User: The target is single-stranded DNA-binding protein from Pseudomonas.

Target sequence: MSMNKLNIGGNLAADARFNKVNDKSFAVSFTVMCNKRVKDESAEGGYRDNVTPYQVSRFLQTEESARKLAELLTKGRAVEVEGPFRKNAKDNVGSNGKTYKGWTLIADEIELGAKPKPKTDAPADQAA

Starting minibinder: GRRFSDKELEEAWRAFLRYLKRKGIKLKDYKLDDPEEMAEIMNVMYDFLQKYAKKNGIPYEDLKRDANAYFFYLLERQ

Predicted structure:
């Protein structure tokens, strides 16, 4: 028996995309920028932020559920995701000819964090 | 939490662009839909923000949060 489970947290680099895989499978795909403080003697204070991008896909059985999830997964949204971490079956060639060798976290669980606040102040008492 | 105005964030962005120029990094040479190249720019950005926050007496965590969203939009426009 093999264990294959990765739990990461971070912020979305861009709005999630959804794609129809077939009539019973819809993928919601996004990149989580996972930021960790790592020891680095050359950095001020001995630590630096290190960002690792994780490609994440969540598979859902209906277009409606996939669209609803994608709408919640907006740029900058904080998330935690958990699931198996699998090597991509094929290399992907980008529009500029680059080959992507990568890994995808197949999300079994997604926990949404706080929404990012707008940059301009919103009056706190305006709803009263 | 401290919030940063659009003017403050644009000033930070322009300082970031100068930082990139000193490092010999041209954003147009990067394909930001490539996760590896995006992560490289992000790591340079966080190095910059940490230094910028220290030099200006700014809370780094608050600056990082606001600049994260702002810089991502601008990076995607490059």
């Amino acid at each position: 028996m093999s264990m294959n489970k990765l739990n990461i947290g971070g912020n979305l680099a861009a709005d999630a995309r959804f794609n129809k895989v077939n009539d019973k499978s819809f993928a919601v795909s996004f990149t989580v920028m996972c930021n960790k403080r790592v020891k680095d003697e050359s950095a001020e204070g001995g630590y630096r932020d290190n960002v690792t991008p994780y490609q994440v896909s969540r598979f859902l059985q209906t277009e409606e559920s996939a669209r609803k999830l994608a709408e919640l997964l907006t740029k900058g949204r904080a998330v935690e995701v958990e699931g198996p971490f699998r090597k991509n079956a094929k290399d992907n060639v980008g529009s500029n000819g680059k080959t992507y060798k990568g890994w995808t976290l197949i999300a079994d669980e997604i926990e949404l964090g706080a929404k990012p606040k707008p940059k301009t102040d919103a009056p706190a008492d305006q709803a009263a | 939490g401290r919030r940063f105005s659009d003017k403050e964030l644009e000033e930070a962005w322009r300082a970031f662009l100068r930082y990139l120029k000193r490092k010999g990094i041209k954003l147009k040479d990067y394909k930001l839909d490539d996760p590896e190249e995006m992560a490289e720019i992000m790591n340079v950005m966080y190095d910059f923000l940490q230094k910028y926050a220290k030099k200006n007496g700014i809370p780094y965590e608050d600056l990082k949060r606001d600049a994260n969203a702002y810089f991502f939009y601008l990076l995607e426009r490059q």

All structures and effects on binding here are computed predictions, not measurements.

What happens with the binder swaps P35Q, A39W and K51Y?

Expert: The calculation disfavors them. Binder P35 and A39, on helix 2, rest against target P53, while K51 only grazes target E44. The variant has no reliable pose. Larger side chains may crowd P53, but no single swap can be blamed.

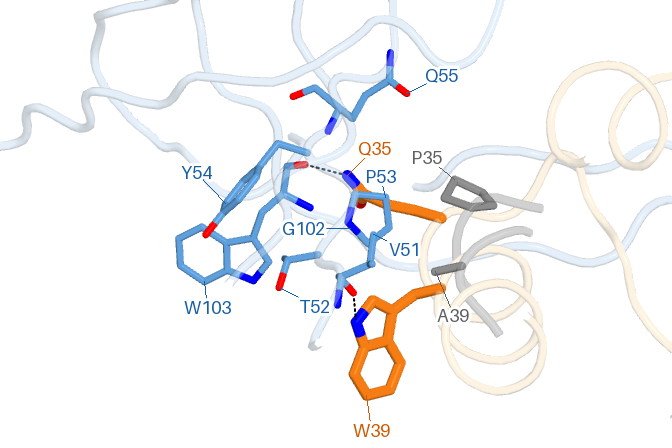
P35Q and A39W near target V51, P53 and Q55, with old side chains gray, new ones orange and target residues blue. Each close-up shows one of several predicted models, with close polar atoms joined by dashes; the text counts only contacts that most of the models share.

User: What about R3L, A39L and M42G?

Expert: This trial is also disfavored against the start, with no dependable placement. Binder R3 hardly reaches the target, but A39 meets target P53 and M42 covers target M33 and V51. Glycine may strip that hydrophobic cover and loosen the helix.

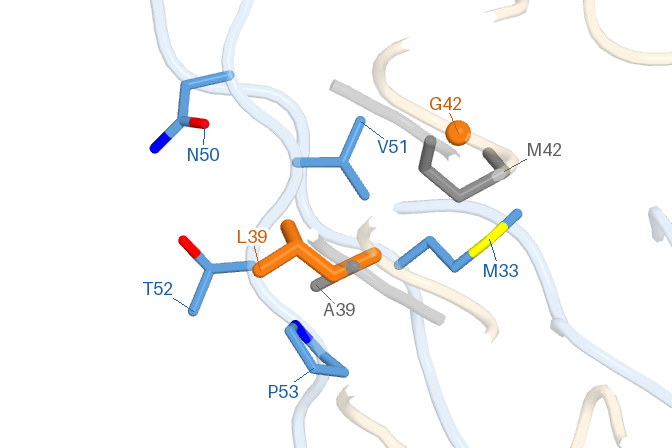
A39L and M42G near target M33, V51 and P53.

User: And N43V?

Expert: The calculation is about neutral, so the start stays the running best. Valine still touches target V51 but loses the hydrogen bond to its backbone and the contact with target N50. A new bond from binder Q50 to target R37 may compensate.

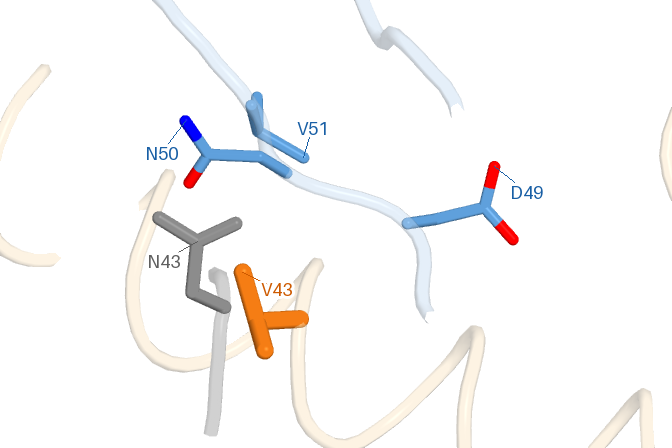
N43V beside target D49, N50 and V51.

User: How does E36F fare?

Expert: It is strongly favored and becomes the running best. The helix 2 glutamate merely brushes target K101, whereas phenylalanine settles against target P53, Q55 and Y100, probably burying nonpolar surface. The binder shifts, and its E61 gains a salt bridge to target R37.

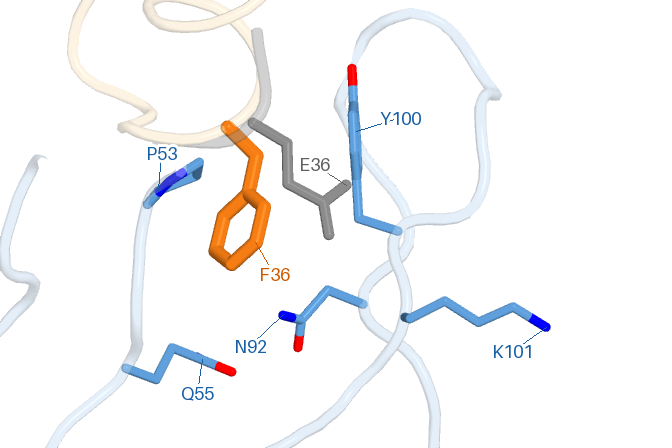
E36F near target P53, Q55 and Y100, with the old binder laid onto the new pose.

User: What do Y30E, F36Y and E37Y do?

Expert: The calculation strongly disfavors them, and no trustworthy pose emerges. Binder Y30 is peripheral, but F36 occupies its new patch, and E37 hydrogen-bonds to target S95 while touching target N96 and Y100. An added hydroxyl at 36 or a ring at 37 may not fit.

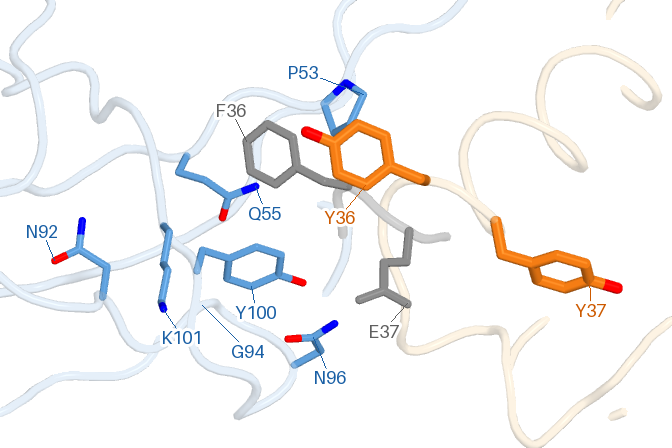
F36Y and E37Y near target P53, N96 and Y100.

User: And F72D?

Expert: This swap is favored and joins E36F in the running best. Binder F72, on helix 3, has no lasting target contact in this pose, and aspartate just reaches target K75. A negative charge near lysine may suit better than an unused ring, though such faint contact explains little.

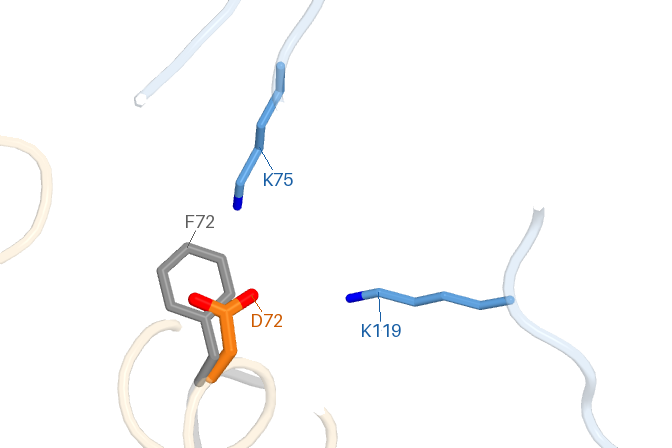
F72D with target K75 and K119.

User: What about Y30D, E40R and D72Y?

Expert: They are heavily disfavored, leaving the binder without a credible pose. Binder Y30 and D72 only skim the target, but E40, on helix 2, forms a salt bridge with target K98 and a hydrogen bond with target Y100. Arginine there plausibly repels the lysine, although the other swaps may contribute.

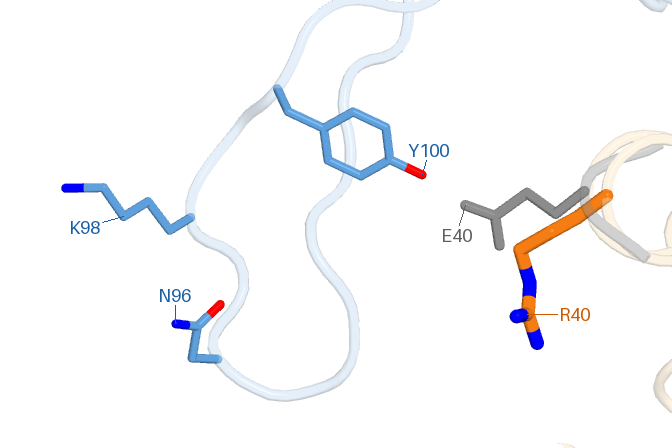
E40R near target N96, K98 and Y100.

User: How does N43Q do?

Expert: The calculation disfavors it sharply. Asparagine lies against target N50 and bonds to the target backbone at V51. Glutamine bonds to the backbone at both D49 and V51 but leaves N50. Binder K31 also loses its bond to target S95, so the extra length may disturb the fit elsewhere.

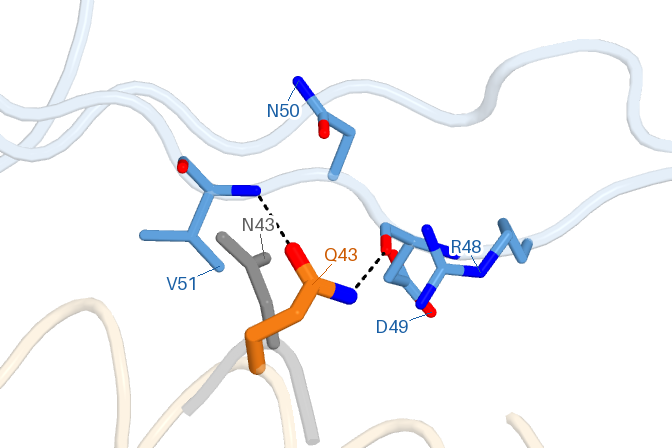
N43Q beside target D49, N50 and V51.

User: And Y46L?

Expert: It is neither favored nor disfavored, and is not kept. Tyrosine, on helix 2, bonds to target N35 and lies over target D49 and V51; leucine retains only D49. Binder N43 now packs against V51, perhaps making up the difference.

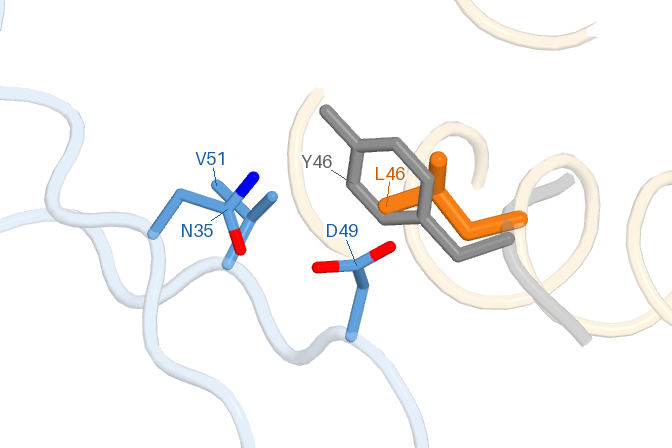
Y46L near target N35, D49 and V51.

User: What does P35N do?

Expert: It is strongly disfavored by the calculation. Asparagine keeps proline's contacts with target A13 and T31 and adds a hydrogen bond to T31, so the contacts do not explain the result. Proline's rigidity may help shape this end of helix 2.

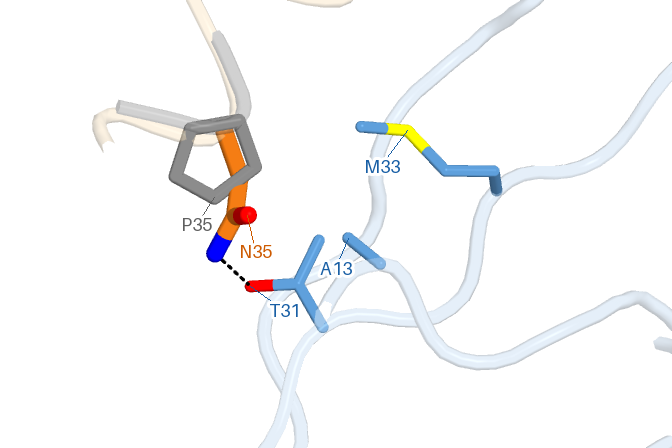
P35N near target A13, T31 and M33.

User: What about Y46D?

Expert: That swap is disfavored by a wide margin. Aspartate bonds to the backbone of target D49 but gives up target N35 and V51, and binder Y60 loses its bond to D49. Two neighboring carboxylates probably repel each other.

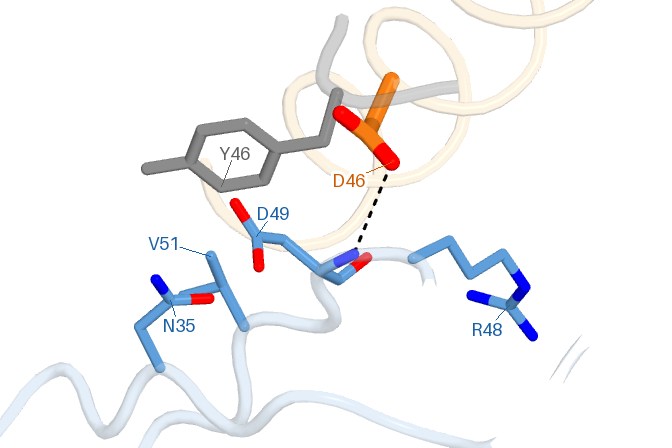
Y46D near target N35, D49 and V51.

User: And Y30R, E40R and E61R?

Expert: The calculation disfavors the trio. None of the arginines holds a stable target contact, and the salt bridges to target K98 and R37 vanish. The pose moves, taking binder F36 off target Y100. Those basic target residues appear to prefer acidic partners.

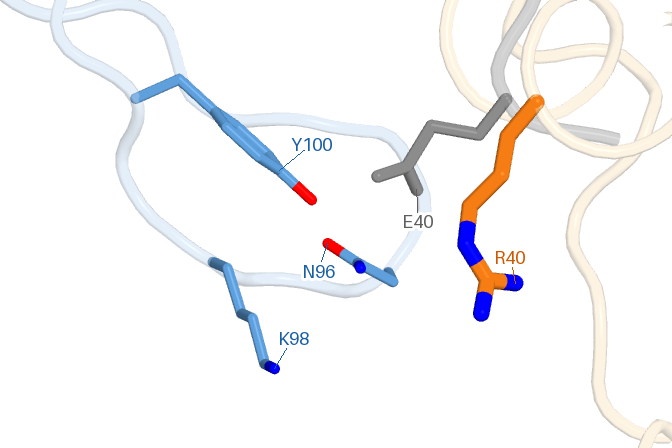
E40R with target N96, K98 and Y100.

User: How do F36W, N43L and Y46N fare?

Expert: Together they are disfavored. In a shifted pose, tryptophan adds target T31 and Q55, and leucine trades the bond to the target backbone for packing against target M33, V51 and P53. Asparagine at 46 scarcely reaches target D49 and V51. The losses may outweigh the added packing, but the swaps cannot be separated.

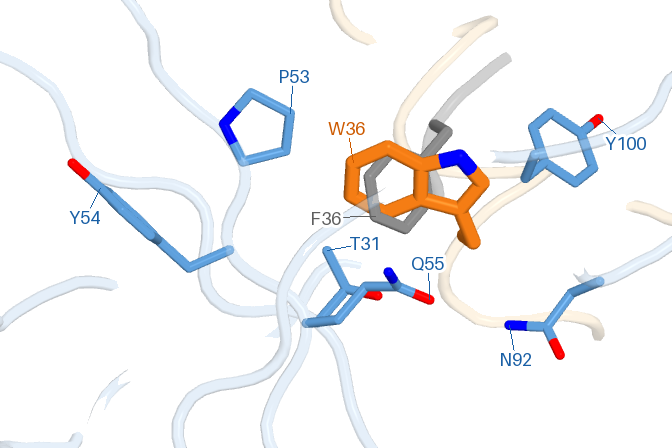
F36W among target T31, P53, Q55 and Y100.

User: What about E40D, Y46F and K64R?

Expert: The calculation favors this set, and all three enter the running best. Aspartate keeps the links to target K98 and Y100. Phenylalanine drops the bond to target N35 but still covers target D49 and V51, and arginine, on helix 3, preserves the salt bridge to D49. Binder F36 also regains target Q55. The fit may be snugger, though no swap earns individual credit.

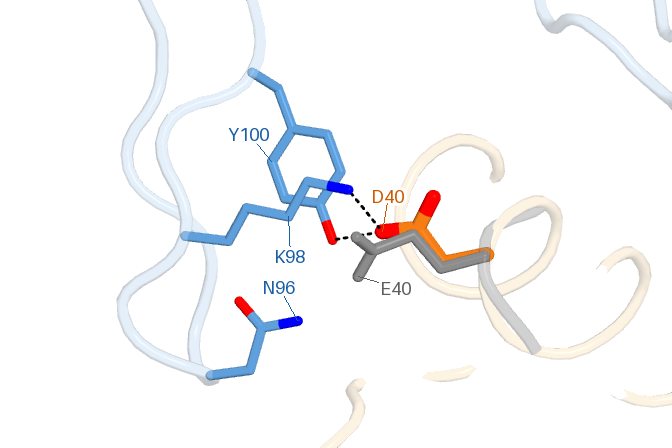
E40D near target N96, K98 and Y100.

User: And D40G, N43M and E61Y?

Expert: They are strongly disfavored, with no convincing pose. The old side chains supply salt bridges to target K98 and R37 and hydrogen bonds to target Y100, N50 and V51. Removing so many polar anchors at once is a likely cause.

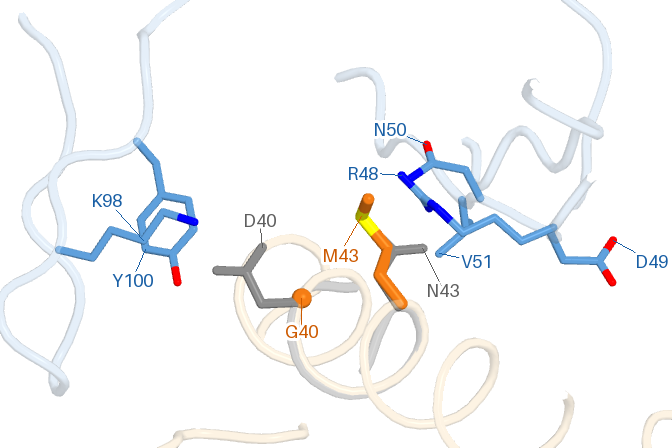
N43M and D40G near target N50, V51, K98 and Y100, with the variant laid onto the earlier pose.

User: What do R2I, F36L and A39G do?

Expert: This combination is disfavored by the calculation. Isoleucine loses the binder loop's contact with target A124, and glycine loses alanine's with target P53. Leucine keeps phenylalanine's partners and adds target N92, so the cost could lie in the other swaps or in losing the flat ring.

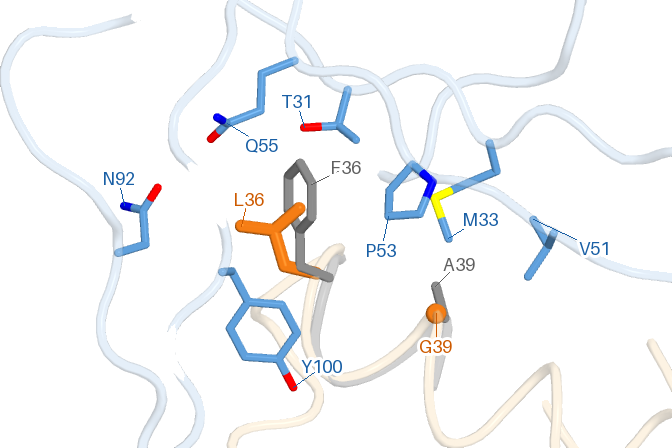
F36L and A39G near target P53, Q55, N92 and Y100.

User: How about R65F?

Expert: It comes out disfavored. Neither side chain at this helix 3 position consistently touches the target, so any effect seems indirect. Binder E76 loses its salt bridge to target K75, which may outweigh a new bond from binder Q50 to the backbone of target E44.

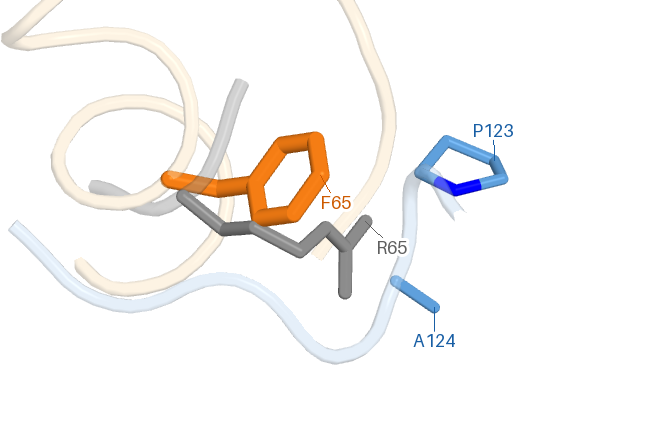
R65F with target P123 and A124.

User: And D40L?

Expert: The calculation heavily disfavors it. Leucine loses the salt bridge to target K98 and the hydrogen bond to target Y100, and binder F36 comes away from target Q55 and Y100. This lone swap suggests that the acid also steadies the neighboring aromatic packing.

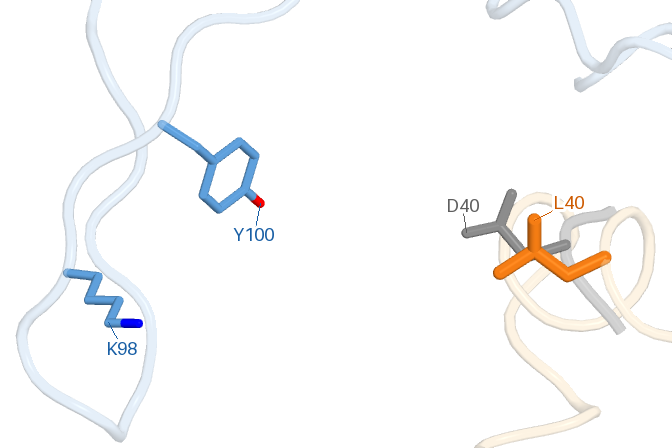
D40L beside target K98 and Y100.

User: Which design is best overall, and what does this target want?

Expert: The best carries E36F, E40D, Y46F, K64R and F72D. It is strongly favored over the start, and its interface is predicted with confidence.

Final sequence: GRRFSDKELEEAWRAFLRYLKRKGIKLKDYKLDDPFEMADIMNVMFDFLQKYAKKNGIPYEDLRRDANAYFDYLLERQ

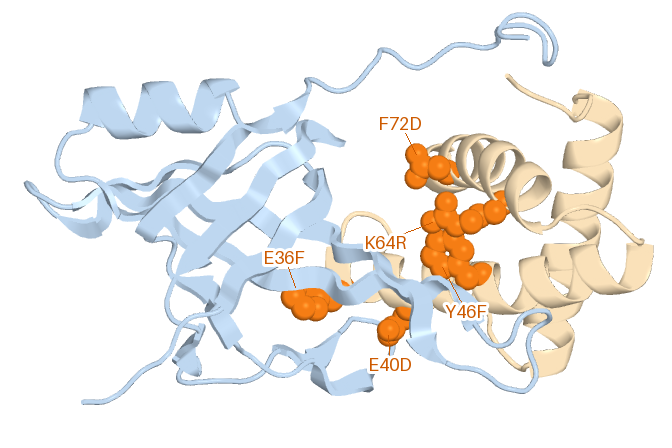
The final complex, with the target pale blue, the binder pale orange and side chains that differ from the start as orange spheres.

The predictions favor an interface carried by binder helix 2. The clearest preferences are phenylalanine at 36, against target P53, Q55 and Y100, and an acid at 40, facing target K98 and Y100. Binder position 35 prefers proline to asparagine, and 46 suits an aromatic or leucine side chain beside target D49. Asparagine at 43 bonds to target N50 and V51, although valine is tolerated in the starting design.

Binder A39 and M42 add packing, and E37 bonds to target S95, but these are only changed in combinations. On helix 3, binder E61, R64 and E76 pair with target R37, D49 and K75, and aspartate is preferred to phenylalanine at 72.

The predictions argue against leucine at binder position 40, glutamine at 43, aspartate at 46 and phenylalanine at 65. They also disfavor combinations that put glycine into helix 2 or positive charges opposite target K98 and R37.